The starting design is an 85-residue minibinder that lays its first and third helices, and the loop forming its tail, against glucosamine 6-phosphate N-acetyltransferase from Smittium. All structures and binding effects here are computed, not measured.

The target sequence: MSEYLFDPSLISAQVRESIGPDFSVRPLSINDFENGYMEILQTLTTVGDVTKEMYEAQFSLMKSLNKYIVVFVETKSNKIAASGALLVELKFAQNCGKVGHIEDVAVIPSFQGRKLGFLIISVLKAMAVDLKCYKISLNCNEGNIPFYQKCGLEKRESQMVLYIKSLQRL

The starting binder: NDDDDDETALQILFYKYFEAWALFKEKKAAGEEFTEEDIDNFLDELEASLKRNGIDNPSIKELARSIFDGFLEMVEDDDDDVVVQ

A model of the two together, with the target as the first chain:
Amino acid sequence: MSEYLFDPSLISAQVRESIGPDFSVRPLSINDFENGYMEILQTLTTVGDVTKEMYEAQFSLMKSLNKYIVVFVETKSNKIAASGALLVELKFAQNCGKVGHIEDVAVIPSFQGRKLGFLIISVLKAMAVDLKCYKISLNCNEGNIPFYQKCGLEKRESQMVLYIKSLQRL
Amino acid sequence: NDDDDDETALQILFYKYFEAWALFKEKKAAGEEFTEEDIDNFLDELEASLKRNGIDNPSIKELARSIFDGFLEMVEDDDDDVVVQ
Repeated sequence: MSEYLFDPSLISAQVRESIGPDFSVRPLSINDFENGYMEILQTLTTVGDVTKEMYEAQFSLMKSLNKYIVVFVETKSNKIAASGALLVELKFAQNCGKVGHIEDVAVIPSFQGRKLGFLIISVLKAMAVDLKCYKISLNCNEGNIPFYQKCGLEKRESQMVLYIKSLQRL
Repeated sequence: NDDDDDETALQILFYKYFEAWALFKEKKAAGEEFTEEDIDNFLDELEASLKRNGIDNPSIKELARSIFDGFLEMVEDDDDDVVVQ
């Protein structure tokens, strides 16, 4: 069983070489539960009490779901500095086309100021084109709109949300 | 065929970004800035790459320039990547 969530060759050698030498980019590893991935997610949202066993089970399920999580690792320290995800949605629209959804983009605060957020988006955009997506889409907080516009995305529509889990607690 | 040209153009552009990033790091390590000549050379090479792949559509070239301008704004801006979501 491969250590990685997806085949590392989906991140081209040219992309990997351009990111270096201070950082490397690779797929999420099954070992990244202990290597700082949960800490990155905690900067974005509530993670909860995830055990190693829960992580590994979810990791295995993701391997078959067109979910591509990438991490940037600082070469000197071997610490995960940033992460982002691409979810590829298969559709019948656009001649059975694909939409790449960007999710969970985060940069560890101590690594901010090095353009890692921009570079992660650039990696995910390249992967989406190589995977033949006809569109890349994401949702973001209003404060991040200028950042994503600099990455080449346009503001289009609003997200509508209903939280099922919260209603169950009440 | 035009859909194939769009995909090829975006691949060329997105990989050109990584070349520009490599040059930015090299310049920063040497204490240098991007010059207008550096910018012109990258834009010329981008256009040449598009042309080598049979892409001479003005709309695609204009889009590529707009996206590259966003790259320059990002790398010159100190407020760069406090990104969540």

On the binder's first helix, Phe14, Tyr17, Phe18 and Trp21 line the target surface from Lys115 to Val129, with Phe18 also reaching target Val15, Ser18 and Ile19. On the third helix, Met74 rests against target Phe118, Phe147 and Lys150. In the tail, Asp77, Asp80 and Asp81 gather around target Lys115. Each round edits the best design so far, which I call the template.

Introduced into the template in round 1, Asp80Glu produces no net change in predicted binding. Asp80 lies against target Lys115 and forms a salt bridge with it. Glutamate keeps the charge on a longer arm, but the variant cannot be placed reliably enough to tell whether the bridge survives. The edit is not kept.

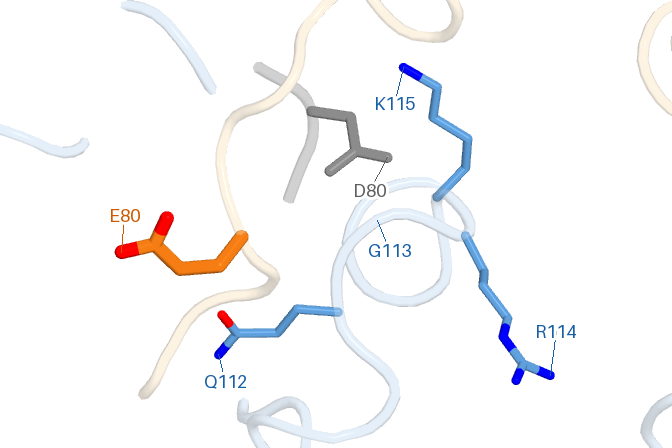
Asp80Glu laid onto the template's pose near target Arg114 and Lys115, with the old side chain gray, the new one orange and target residues blue. In every panel, a dashed line is a polar contact in that particular model; a bond that most other predictions lack is treated as absent in the text.

In round 2, Asp80Val with Asp81Arg is expected to leave the binder less able to bind. Asp81 hydrogen-bonds to the target backbone at Gly113 and from Lys115 to Gly117. Arginine probably suits such a site poorly, especially beside target Lys115, but the new pose is uncertain and neither edit is isolated. Both are dropped.

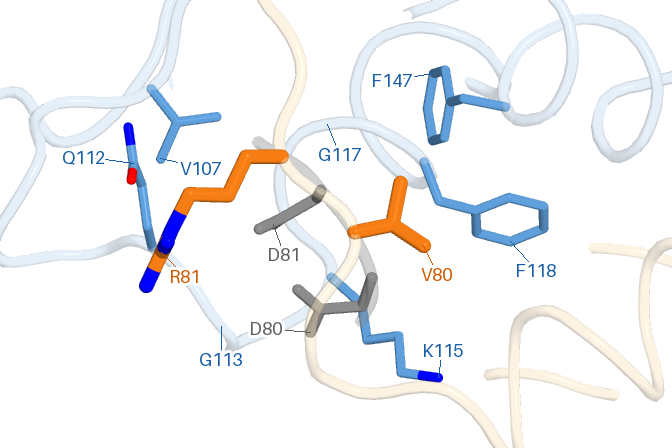
Asp81Arg and Asp80Val, with target Gly113, Lys115, Gly117 and Phe118.

Round 3 sets Gln11Met with Phe18Tyr against the template, and the modelled binding is inferior. Methionine gives up the amide that hydrogen-bonds to target Asp130, while tyrosine brings a hydroxyl to a ring packed among target Val15, Ile19 and Val123. Either could be costly, though there is no dependable pose to check. The template stands.

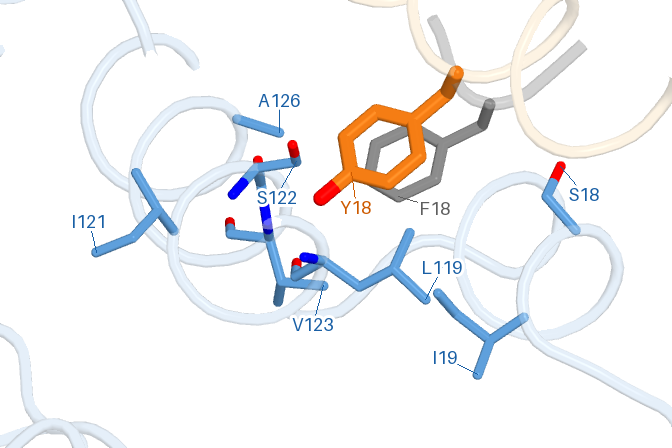
Phe18Tyr laid onto the template's pose, among target Ile19, Ser122 and Val123.

Round 4 looks at Glu19Gln with Val83Leu, and the prediction is reduced binding. Glu19, on the first helix, only grazes target Gln14, and Val83, in the tail, just brushes target Val105 to Val107 and Asn144. Such faint contacts do not explain the loss, and the variant's placement is unresolved. Neither edit is kept.

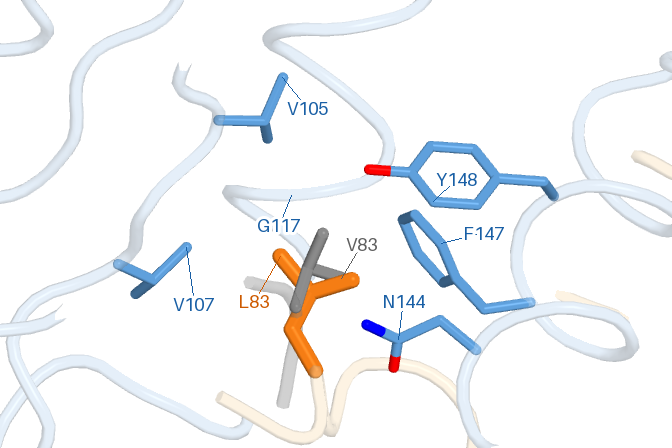
Val83Leu, with target Val105, Val107, Asn144 and Phe147.

For Glu7Arg with Phe18Tyr, round 5 computes a loss in affinity. Glu7, early in the first helix, forms a salt bridge with target Lys132, so arginine would bring like charges together. With no firm pose, and with Phe18Tyr again in the pair, that repulsion is only one possible cause. The template is unchanged.

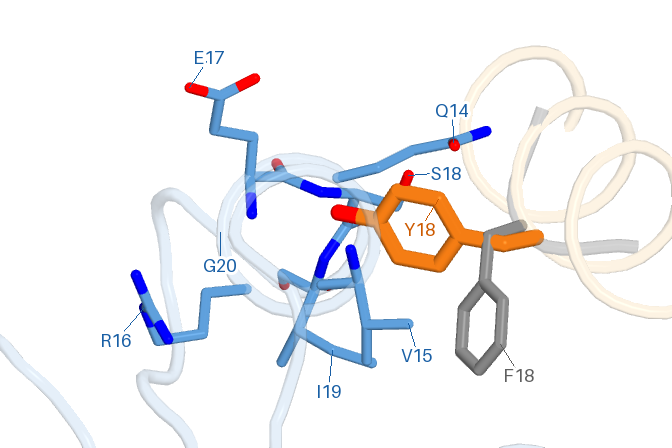
Phe18Tyr laid onto the template's pose, beside target Val15, Ser18 and Ile19.

Carrying Gln11Asn and Val82Thr in round 6, the binder is predicted to be impaired in binding. Gln11 touches target Val129 and bonds to Asp130, which the shorter asparagine may fail to reach. Val82 only skims target Gln112 and Asn144. The new contacts cannot be assigned, and both edits are set aside.

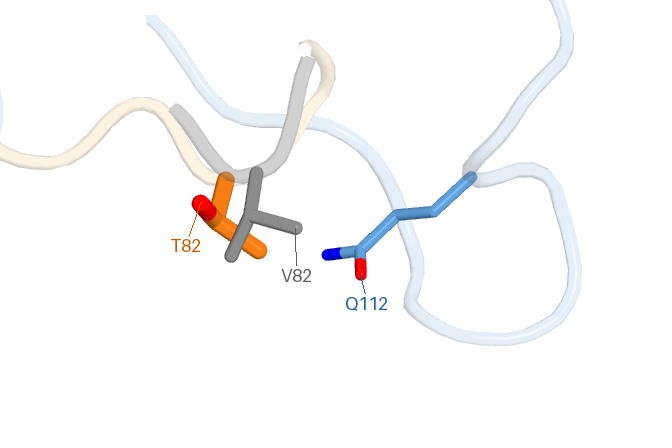
Val82Thr beside target Gln112.

Introduced alone in round 7, Asp80Leu produces no net change in computed binding. Its pose is uncertain, but leucine cannot form a salt bridge, which suggests that the one to target Lys115 is either worth little or replaceable by nonpolar contact. The template keeps Asp80.

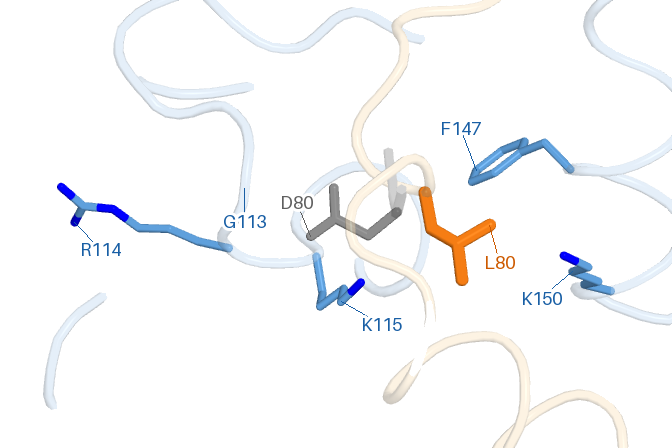
Asp80Leu, with target Lys115, Phe147 and Lys150.

In round 8, Asp77Met with Asp80Tyr is predicted to leave the binder less able to hold the target. The pair removes the acids that bridge to target Lys150 and Lys115, respectively. Losing both may be too much, or the bulkier replacements may fit badly; the modelled pose is too doubtful to say. Neither goes forward.

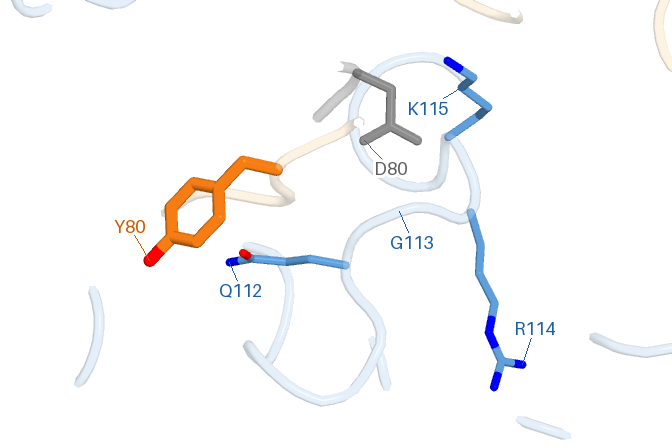
Asp80Tyr laid onto the template's pose, near target Gln112 through Lys115.

Round 9 compares Glu19Pro plus Gln85Arg with the template, and predicted binding is poorer. Both original residues make only glancing contacts, Glu19 with target Gln14 and the terminal Gln85 around target Val105 and Asn139. Proline within the first helix could disrupt its backbone hydrogen bonds, although no reliable pose confirms this. The pair is discarded.

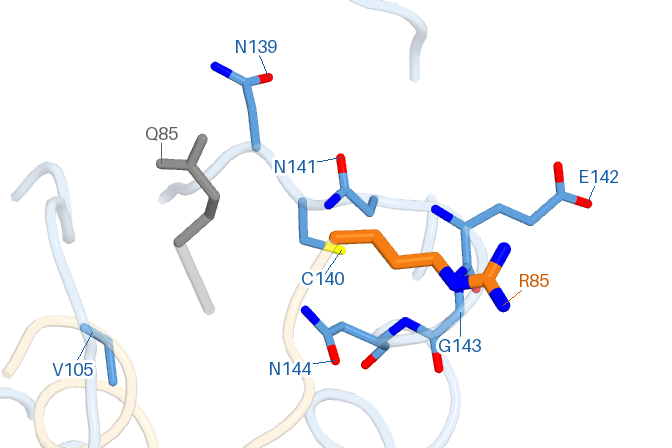
Gln85Arg laid onto the template's pose, near target Val105, Asn139 and Cys140.

Round 10 tries Gln11Phe, and the computed verdict is reduced binding. Wherever the ring settles, which is unclear, it cannot replace glutamine's hydrogen bond to target Asp130. This single edit suggests that position 11 favors a polar group with glutamine's reach, consistent with the methionine and asparagine pairs. Gln11 stays.

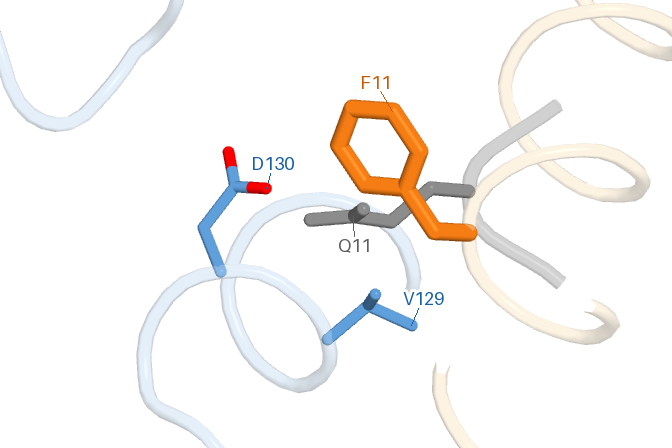
Gln11Phe, with target Val129 and Asp130.

For Tyr15Arg with Asp80Leu, round 11 predicts a loss in affinity. Tyr15, on the first helix, hydrogen-bonds to target Ser12 and Asp130 and nestles against target Gln14, Val15 and Ala126. Since Asp80Leu alone is neutral, the likely cause is arginine failing to reproduce that fit, though its own contacts are undetermined. The template stands.

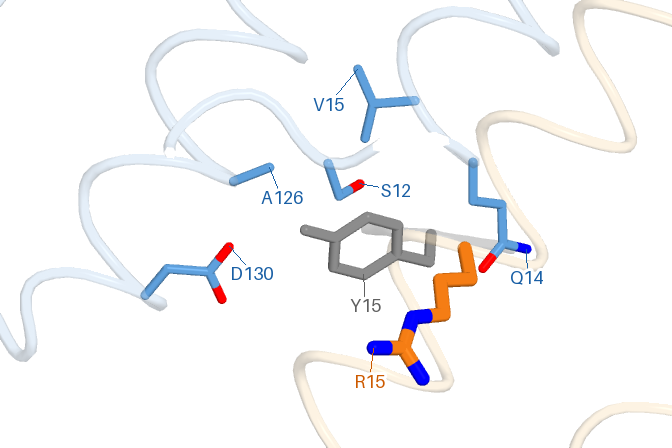
Tyr15Arg, with target Ser12, Gln14, Val15, Ala126 and Asp130.

Carrying Met74Ile in round 12, the binder is greatly improved in predicted binding. Isoleucine keeps methionine's contacts with target Phe118, Phe147 and Lys150 and the backbone hydrogen bond to Lys115, and now packs against that lysine too. A compact, branched side chain seems to suit this patch of aromatic rings and lysine stems.

The neighbors adjust as well. Binder Ile67 meets target Gly152, and Asp80 takes over the salt bridge to target Lys150 from Asp77, trading its packing and bridge with target Lys115 for a backbone hydrogen bond. The gain may owe something to this rearrangement. The variant becomes the template.

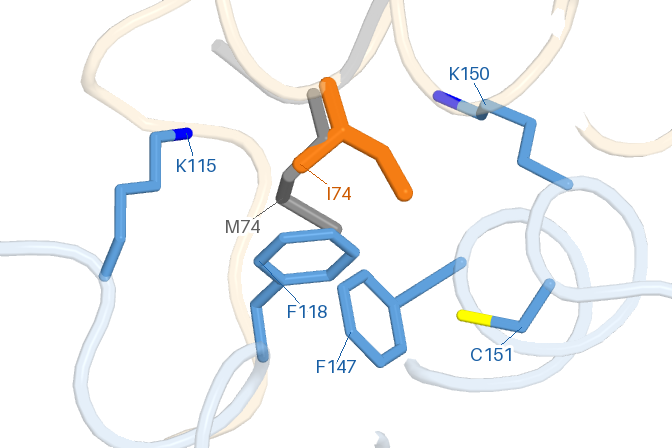
Met74Ile, with target Lys115, Phe118, Phe147 and Lys150.

Introduced into this template in round 13, Val82Leu produces a loss in modelled binding. Val82 now sits against target Gly117 and Phe147. Leucine keeps those partners and adds target Val105, Ile121, Asn144 and Tyr148, so the result may reflect crowding of a site that valine already fits. Valine stays.

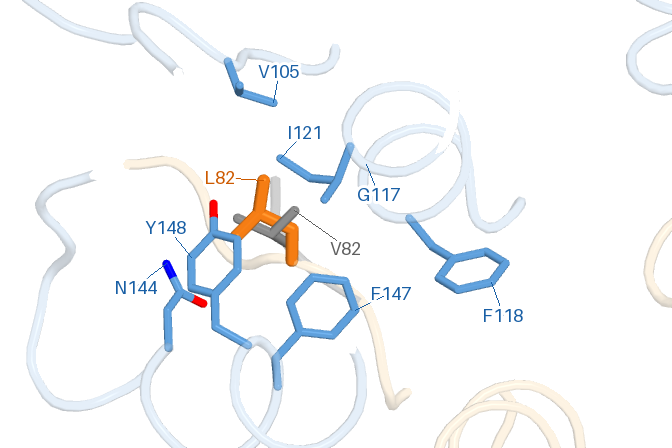
Val82Leu, with target Val105, Gly117, Ile121, Phe147 and Tyr148.

In round 14, Ile67Trp with Asp80Leu is expected to leave the binder better able to bind. On the third helix, position 67 exchanges target Gly152 for Lys125, whose long side chain offers the indole a packing surface. Leu80 keeps the backbone bond to target Lys115 and replaces the Lys150 salt bridge with packing against target Phe147 and Lys150.

Elsewhere, binder Glu73 gains a bridge to target Lys150, perhaps compensating, and Ala22 meets target Ser18. Gln11 loses its packing with target Val129, as does Tyr15 with target Ser12 and Val15. Asp80Leu was neutral on a different template, so the credit cannot be divided. Both edits are carried forward.

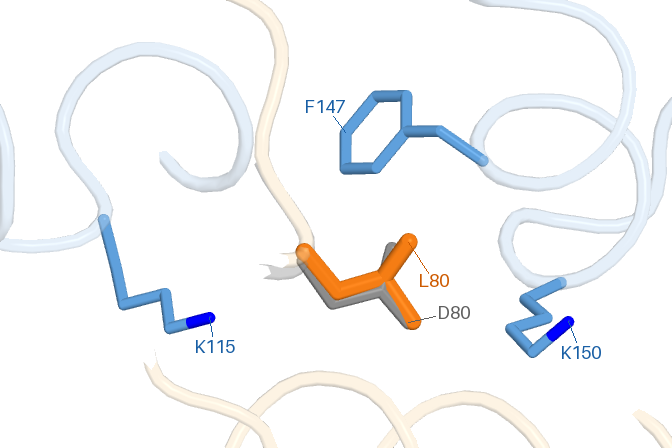
Asp80Leu, with target Lys115, Phe147 and Lys150.

Round 15 sets Ser66Tyr with Val83Lys against the template, and computed binding is inferior. Ser66, on the third helix, has no stable partner, whereas tyrosine hydrogen-bonds to the backbone of target Gln149. Lys83 retains valine's backbone pairing with target Val107 and its contact with Gln112. Along the first helix, Ala22 loses contact while Gln11 and Tyr15 regain some. These changes do not readily explain the loss, and neither edit is kept.

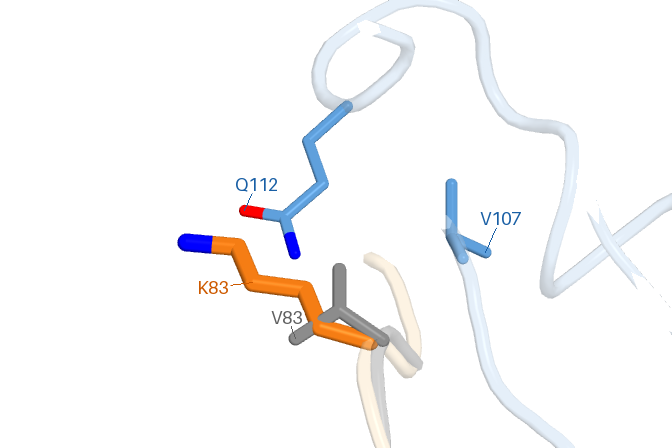
Val83Lys, with target Val107 and Gln112.

Round 16 looks at Glu7Leu with Tyr15Leu, and the prediction is enhanced binding. Leu7 gives up the salt bridge to target Lys132 but still lies against it and adds target Val129. Tyr15 by now touches only target Gln14, and leucine does the same. The added nonpolar contact is a plausible reason, though neither edit is tested alone. Both enter the template.

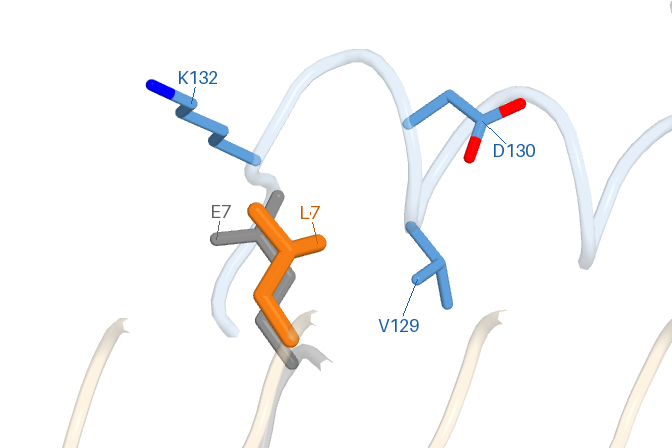
Glu7Leu, with target Val129, Asp130 and Lys132.

For Leu15Arg with Asp78Pro, round 17 computes essentially no change in affinity. Arg15 stays against target Gln14 and adds a backbone hydrogen bond to it, tail position 78 hardly meets target Lys115 either way, and Ala22 loses target Ser18. Arginine may be tolerated here because, unlike in round 11, there is no network of tyrosine contacts to lose. The template is retained.

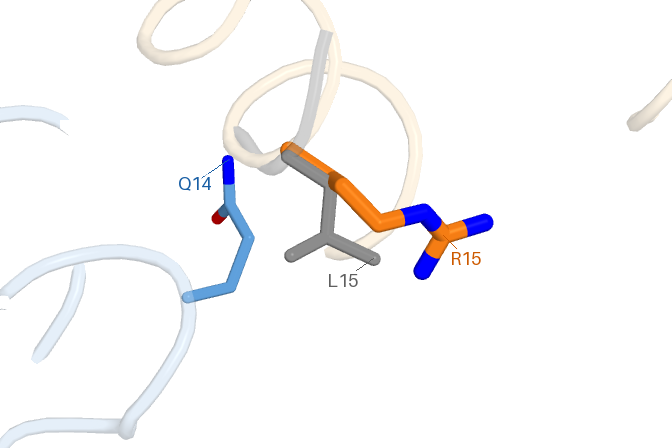
Leu15Arg beside target Gln14.

In round 18, Trp21Tyr with Val82Leu is predicted to leave the binder far less able to bind. Trp21 spans target Lys115, Phe118 and Leu119, while the smaller tyrosine reaches only Leu119. Leu82 again touches more of the target, but Asp81 loses its bond to the backbone of target Phe118, and Val83 exchanges target Val107 and Gln112 for a backbone bond to Asn144. Val82Leu is unfavorable alone in round 13, and the smaller ring probably adds to the cost. Both are dropped.

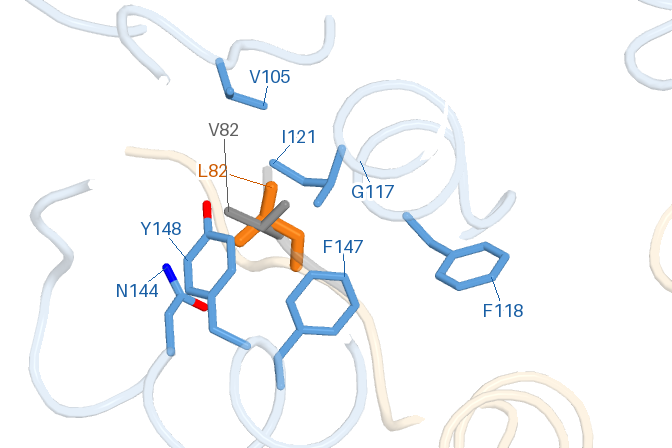
Val82Leu, with target Val105, Gly117, Asn144, Phe147 and Tyr148.

The best design is therefore the template from round 16, carrying Glu7Leu, Tyr15Leu, Ile67Trp, Met74Ile and Asp80Leu. Its interface is modelled with confidence, and it is predicted to bind far better than the start.

Its sequence: NDDDDDLTALQILFLKYFEAWALFKEKKAAGEEFTEEDIDNFLDELEASLKRNGIDNPSIKELARSWFDGFLEIVEDDDLDVVVQ

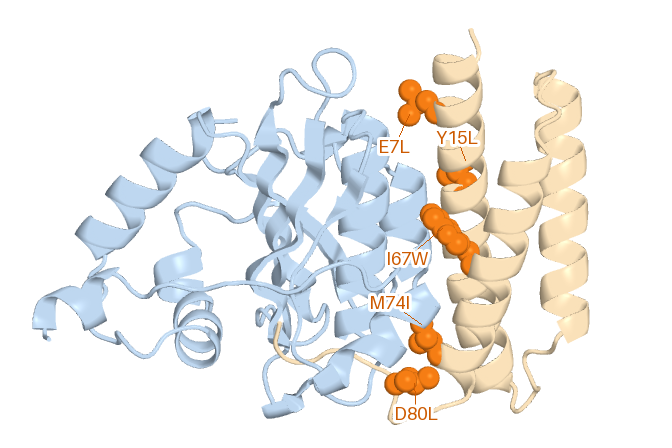
The whole final complex, with the target pale blue, the binder pale orange and side chains that differ from the start as orange spheres.

Against this target, the predictions favor an aromatic face on the binder's first helix: Phe14 against target Lys125 and Val129, Tyr17 and a full-sized Trp21 over target Phe118, and Phe18 among target Val15, Ile19 and Val123. The clearest single preference is for branched, nonpolar Ile74 between target Lys115, Phe118 and Phe147. Further hydrophobic side chains are favored as pairs, Trp67 with Leu80 and Leu7 with Leu15, even at the cost of salt bridges from positions 7 and 80.

The favored polar anchors are Gln11 to target Asp130, Glu73 to target Lys150, and Lys25 and Asp81 to the target backbone near Ile19 and Lys115, respectively. The tail keeps a small Val82 and pairs its backbone with the target's strand through Val83 and Gln85. The predictions argue directly against leucine at 82 and phenylalanine at 11. On the weaker evidence of paired edits, they also discourage shrinking Trp21, adding a hydroxyl to Phe18, placing proline in the first helix, and putting positive charge at binder positions 7, 81, 83 or 85.